Student: What surface does this minibinder cover on its target, a putative transcriptional regulator from Paucilactobacillus?

The target sequence is MEKIPEEFKGLLGKPELQLGIGDVAAVTGVSQSQLRYWESKNYINSIKNDENKNRKYSLKTVVEVHLIKDYLDEGFTLPASVKKMQQRKEFLSFLRKVVVDRFEELTQVDGQPAIDLGPLDGQPMQHIFAILAGQEIILRLLPAK

The starting binder sequence is EKLTGEQVFDELFIIDDLLFVAFLYAIRKGIATEEDYKEAKEYFSKKFLNYLKNPKDTSVFDDQEDLLKKLMSN

Modelled complex:
């Protein structure tokens, strides 16, 4: 059974989904000299290669640069902007753990899309279901299937 | 058949990052606008939800690849 086309998986995870410093600068509006400075301070990281002159950046790093720039444009200092960007990364990491730990199945409850979020602590036969009811999410405790 | 929580989160995150970078590039080149990005986000959010409901339908990833090729080919 096909989950993601093999070509698409390779594209998403491959080094060719990397941008050079000039492209990052053009896309984000952060100058190449600023990008080098931020990297020298370990605020962002390039992909480690043996190439002396060709710094490459992952998609995640491009997003990080953009976020720092947005916070700078809001009037925060560079260190504060980096801290805010890092706090967002920590939050996303926490969300990832929640999804990884709790997602059991995409299913239906009363004909509505639902996610089985697994057992309520101490009640292995009762699962929490997040049900998409119109435009809202409703939580219900229901018997496990 | 069934998606794991890891697949759901990682695939959604990759879709969001690719859309973001592609539209930053396209807006810089003058071939897309911020409004185009908002519309694309809504389109792909709906397609991703459809993929979650039916993992055999992987068209969301085909659509994203096509969009990336179009936006970043020049």
């Amino acid at each position: 059974m096909e989950k993601i086309p093999e070509e698409f998986k390779g594209l998403l995870g491959k080094p060719e989904l990397q941008l050079g410093i000039g492209d990052v600068a053009a896309v984000t509006g952060v100058s190449q000299s600023q990008l080098r400075y931020w990297e020298s301070k370990n605020y962002i990281n390039s992909i480690k290669n043996d190439e002396n002159k060709n710094r490459k950046y992952s998609l995640k790093t491009v997003v990080e640069v953009h976020l720092i720039k947005d916070y700078l444009d809001e009037g925060f200092t560079l260190p504060a902007s980096v801290k805010k960007m890092q706090q967002r990364k920590e939050f996303l990491s926490f969300l990832r753990k929640v999804v990884v730990d709790r997602f059991e199945e995409l299913t239906q409850v009363d004909g509505q899309p639902a996610i089985d979020l697994g057992p309520l602590d101490g009640q292995p036969m009762q699962h929490i279901f997040a049900i998409l009811a119109g435009q809202e999410i409703i939580l219900r405790l229901l018997p496990a299937k | 058949e069934k998606l794991t929580g890891e697949q759901v989160f990682d695939e959604l995150f990759i879709i969001d990052d690719l859309l973001f970078v592609a539209f930053l590039y396209a807006i810089r080149k003058g071939i897309a606008t911020e409004e185009d990005y908002k519309e694309a986000k809504e389109y792909f959010s709906k397609k991703f939800l459809n993929y979650l409901k039916n993992p055999k339908d992987t068209s969301v990833f085909d659509d994203q690849e096509d969009l990336l090729k179009k936006l970043m080919s020049n």

Tutor: It covers a mostly helical surface. The binder's first helix lies against hydrophobic target residues, including V27, L59, V62, V63 and V99, and forms salt bridges with target R96. All structures and binding effects here are model predictions, and experiments might show something different. Each candidate is compared with the template, the best design so far.

Student: The first candidate has Y25L and Y51V. In the binder's first helix, Y25 rests against target V27, while Y51, in the second helix, has no lasting contact with the target. What happens?

Tutor: It is less likely to bind, by the model, so the template stays. No reliable pose emerges. Leucine may cover V27 less well than the aromatic ring, but either mutation could be responsible.

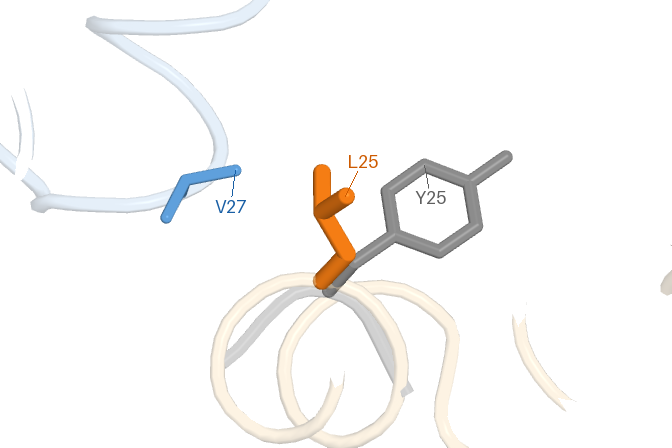
Y25L is shown near target V27, with the old side chain gray, the new one orange and target residues blue. Only one of the repeated predictions is pictured each time, with dashes for its possible hydrogen bonds; the text counts only contacts that most of the models share.

Student: What about D10V with Y51I? Binder D10, in the first helix, forms a salt bridge with target R96.

Tutor: The model rates binding less likely and cannot place the binder with confidence. Valine has no charge to pair with arginine, a plausible cost, though Y51I may contribute.

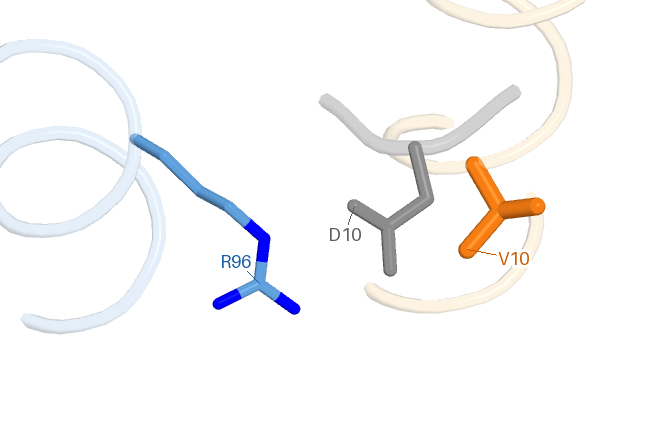
D10V is overlaid on the template's pose beside target R96.

Student: I14P is in the binder's first helix and F61W in its third. Neither original residue touches the target consistently. Do they matter?

Tutor: Together they lower the predicted chance of binding. There are no dependable contacts to explain it, but proline lacks the backbone hydrogen that a helix uses, so it may distort the main binding helix.

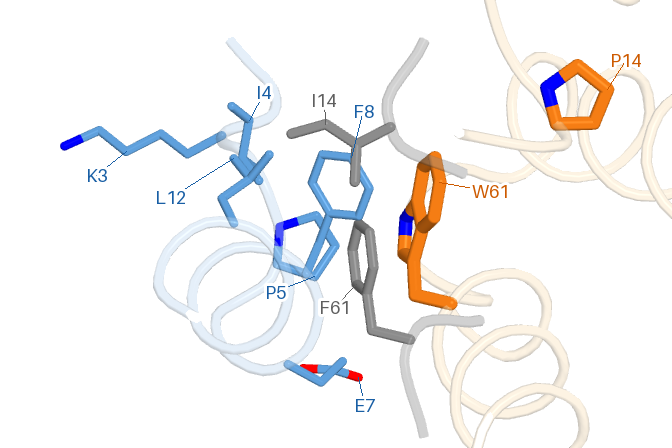
F61W and I14P appear with target residues including I4, F8 and L12.

Student: Suppose G5V accompanies D10V. Binder G5, early in the first helix, grazes target V99, V100 and F103, and D10 pairs with target R96.

Tutor: This candidate is less likely to bind, by the model, and its placement is uncertain. Valine might crowd the space that glycine leaves. Both candidates with D10V fall behind, which hints that the salt bridge matters without isolating it.

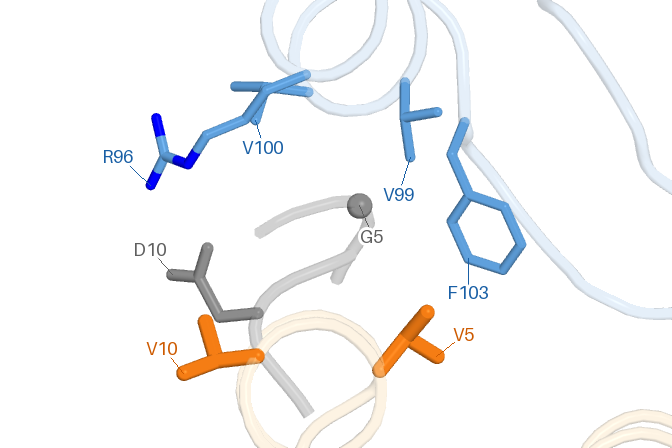
G5V and D10V are laid onto the template's pose near target R96, V99, V100 and F103.

Student: How do F13D and Y51D fare? Binder F13, in the first helix, leans on target K60, while binder Y51 has no regular target partner.

Tutor: Binding becomes less likely in the prediction, with no settled pose. Aspartate could in principle pair with lysine, but it is short and a poor helix former. Replacing two aromatic residues this way may also destabilize the binder.

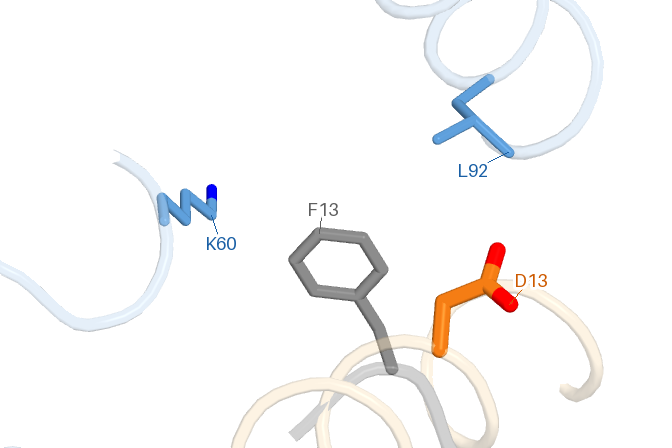
F13D is superimposed on the template's pose with target K60 and L92.

Student: Take T58F with F61Y. Both sit in the binder's third helix, where neither old side chain keeps up a contact with the target.

Tutor: The model judges this candidate less likely to bind. It finds no convincing placement for the binder, so the contacts leave the cause open.

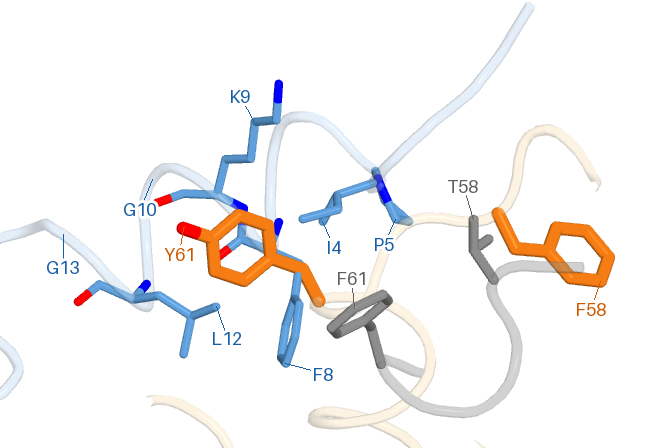
F61Y and T58F are overlaid on the template's pose near target I4, F8, K9 and L12.

Student: And L49E with P55V? Binder L49, in the second helix, brushes target L132, and binder P55 sits in a loop with no persistent target partner.

Tutor: The candidate is predicted to be less likely to bind. Without a trustworthy pose, contacts offer no explanation. The cost could lie in the binder's own fold.

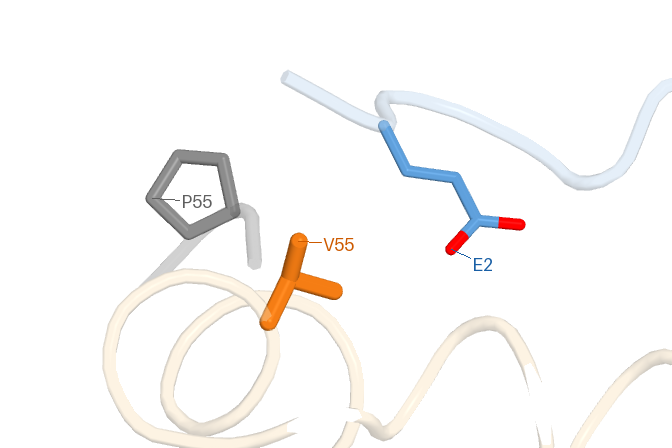
P55V is placed on the template's pose, with target E2 drawn.

Student: L49E also comes paired with E6K. Binder E6, in the first helix, makes a salt bridge with target R96. What follows?

Tutor: By the model, this too is less likely to bind, and the starting design remains the template. The pose is unresolved. Lysine would put a positive charge near R96, so repulsion is plausible, but L49E shares the suspicion.

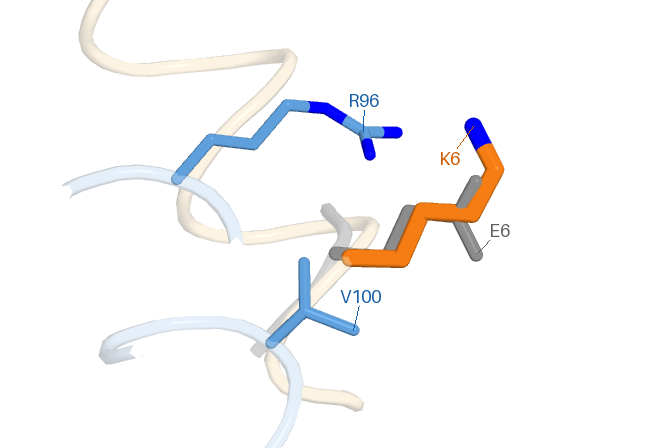
E6K is shown with target R96 and V100.

Student: What about L24K with L68V? Binder L24, in the first helix, lies against target V27 and H66. Binder L68, in the third, makes no consistent target contact.

Tutor: This candidate is far more likely to bind, by the model, and becomes the template with both mutations. Binder K24 still rests on H66 and adds a salt bridge to target D70. Lysine seems to suit this spot because its carbon chain can lie along the histidine while its charged tip reaches the acid.

The pose also shifts. Binder F13 moves from target K60 to L92, binder D17 meets target V63, and binder R28 forms a hydrogen bond with the backbone of target V27. V68 shows no regular contact in this prediction, so K24 is the likelier cause, though the two are not tested separately.

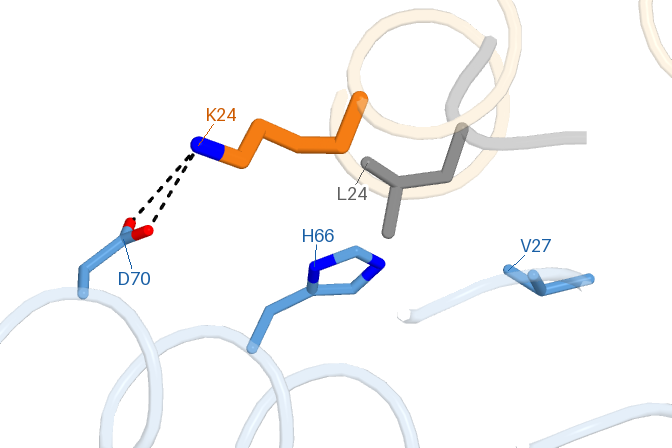
L24K is shown among target V27, H66 and D70.

Student: Next come F9W and L18Y, both in the binder's first helix. In the template, F9 touches target L95, R96 and V99, and L18 touches target L59.

Tutor: Binding is more likely in the model, and both mutations pass into the template. Binder W9 keeps those neighbors and adds target L92. Binder Y18 spreads across target F8, L12, G13, L17 and L59, with a hydrogen bond to the backbone of target L11. A broad ring with a polar tip plausibly fits a hydrophobic patch bordered by exposed backbone. Elsewhere, binder D17 pairs with target K60, and binder E65 and K69 reach target L12. This candidate alone cannot divide the credit.

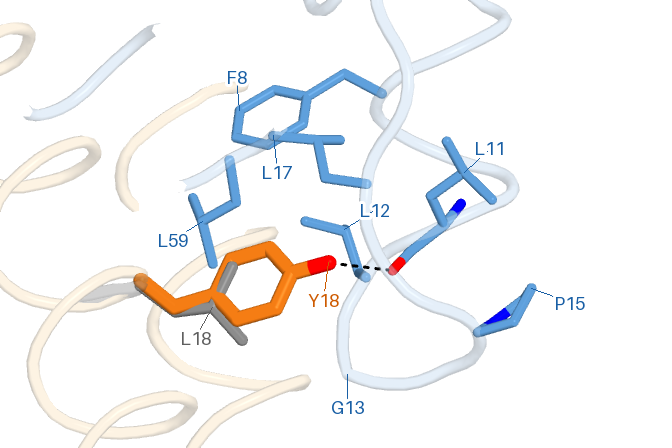
L18Y appears with target F8, L11, L12, G13, L17 and L59.

Student: How about L3I with Y18R? Binder L3, in the opening loop, skims target F103 and E104, and Y18 has the contacts just described.

Tutor: The predicted chance of binding falls sharply, so the template holds. Binder I3 just skims F103. Binder R18 touches only target L11, and binder E65 and K69 lose target L12. Arginine probably cannot stand in for a ring on this hydrophobic patch, though L3I may play a part.

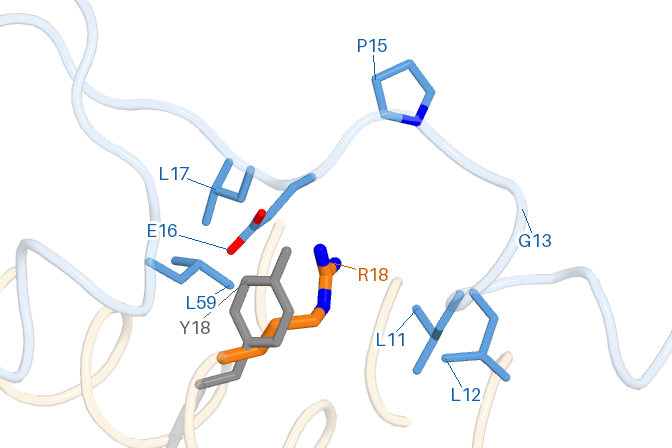
Y18R is shown near target L11, L12, L17 and L59.

Student: And L3V with W9Y? The same lightly touching loop residue changes, along with the binder tryptophan that covers target L92, L95, R96 and V99.

Tutor: That candidate is far less likely to bind, by the model. Binder V3 grazes target F103. Binder Y9 keeps L95, R96 and V99 but trades packing against L92 for a hydrogen bond to its backbone. Binder E65 and K69 again lose target L12. Burying a hydroxyl among these side chains may cost more than the bond repays, but the effect of L3V cannot be separated.

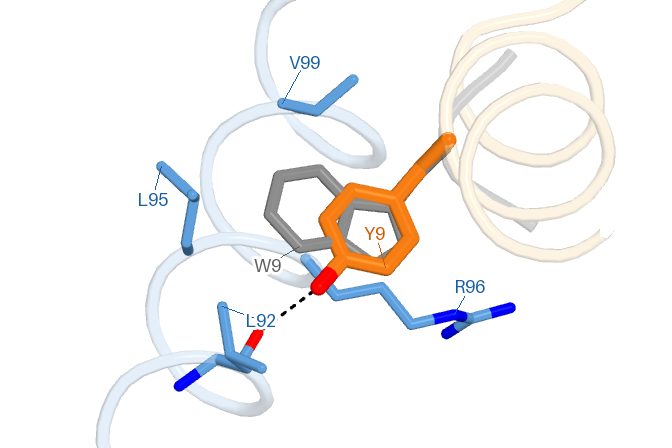
W9Y is shown against target L92, L95, R96 and V99.

Student: What do K2R and V68E do? In the current template, binder K2, in the opening loop, lies against target E105, and binder V68 now touches target L12.

Tutor: They make binding far less likely in the model, and no pose is dependable. Arginine preserves the positive charge, whereas glutamate brings a charge up against a leucine. That makes V68E the stronger suspect, although this is only an inference.

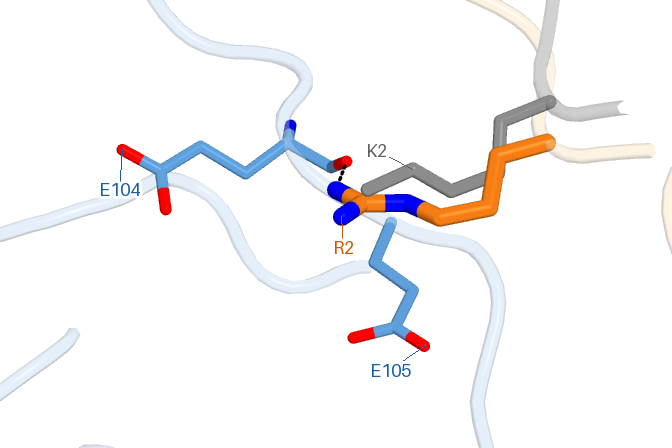
K2R appears beside target E104 and E105.

Student: Consider Y18L with F20E. Binder Y18 covers the patch around target F8, L17 and L59, and binder F20, also in the first helix, sits on target V63, H66 and L67.

Tutor: The model finds this far less likely to bind and cannot settle on a placement. Two aromatic rings leave largely hydrophobic surfaces, one replaced by a smaller side chain and one by an acid. Either loss could matter.

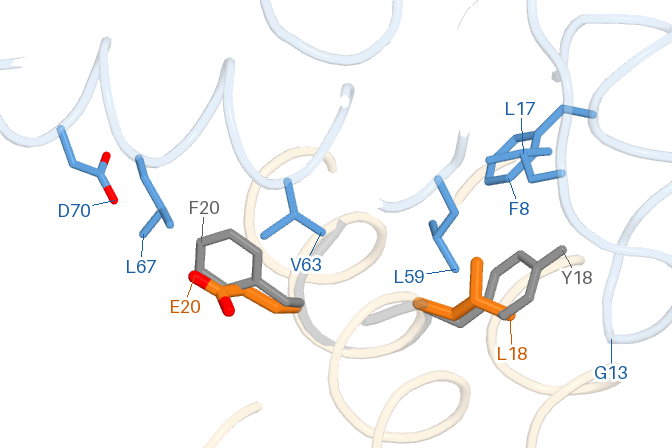
Y18L and F20E are laid onto the template's pose near target F8, L17, L59, V63, L67 and D70.

Student: What about W9F alone? It restores the binder's starting residue where tryptophan touches target L92, L95, R96 and V99.

Tutor: It is about as likely to bind, by the model, and the template keeps W9. Binder F9 retains all those contacts except L92, while binder Y18 and E65 lose target L12. Either ring seems sufficient here, which suggests that L18Y supplies most of the gain when paired with F9W.

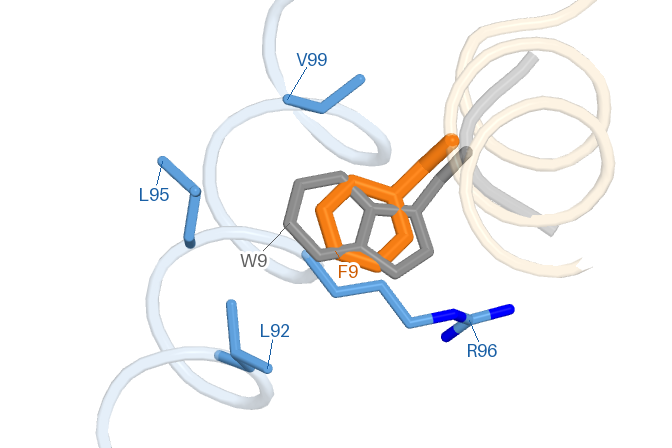
W9F is shown with target L92, L95, R96 and V99.

Student: And F13E alone? In the template, binder F13 rests on target L92.

Tutor: By the model it is more likely to bind, and it becomes the template. Binder E13 forms a salt bridge with target K60, which probably offers more than the ring's contact with L92. The candidate with F13D also has an acid here, but its side chain is shorter, it comes with Y51D, and it is built on the starting design. Any of those differences could explain the opposite outcome.

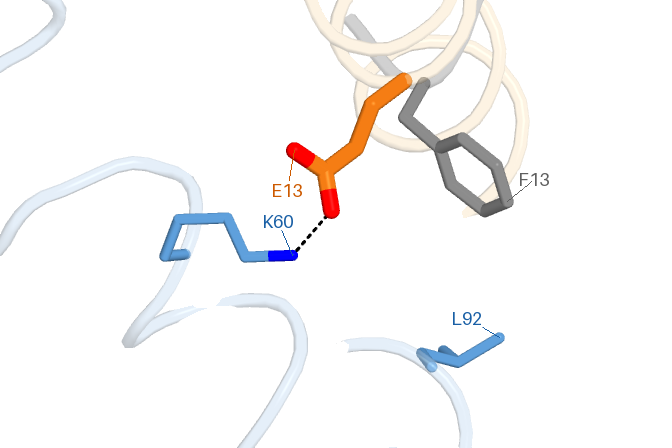
F13E is shown with target K60 and L92.

Student: Which design comes out best overall?

Tutor: The one carrying F9W, F13E, L18Y, L24K and L68V. It is far more likely to bind than the start, by the model, and its interface is predicted with confidence.

Its sequence is EKLTGEQVWDELEIIDDYLFVAFKYAIRKGIATEEDYKEAKEYFSKKFLNYLKNPKDTSVFDDQEDLVKKLMSN

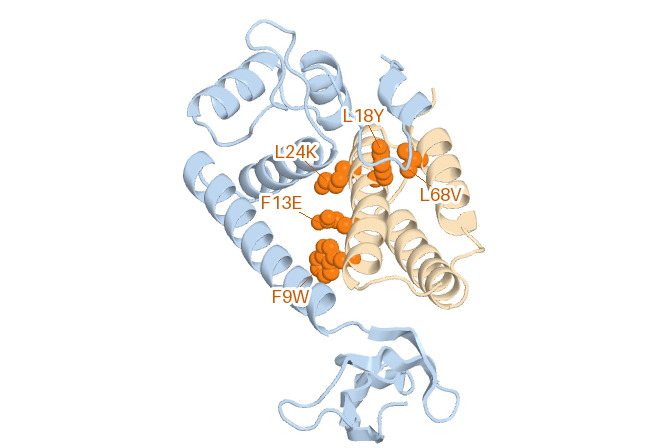
The whole final complex is shown with the target pale blue, the binder pale orange and the side chains that differ from the start as orange spheres.

Student: What does this target want from a binder?

Tutor: The predictions favor a helix with a hydrophobic, largely aromatic face. That means tryptophan or phenylalanine at binder position 9 against target L95, R96 and V99, tyrosine at 18 against target F8, L17 and L59, and phenylalanine at 20 against target V63, H66 and L67. Binder V8, V21, Y25 and M72 extend the packing.

They also favor matching charges around that face: binder E6 and D10 for target R96, glutamate at 13 for target K60, lysine at 24 for target D70, and binder K2 for target E105. Binder R28 adds hydrogen bonds to the backbone of target A26 and V27.

The warnings are less certain because they come from paired mutations. The predictions lean against charges at binder positions 18, 20 and 68, tyrosine at 9, proline within the first helix, and losing the acids that face target R96.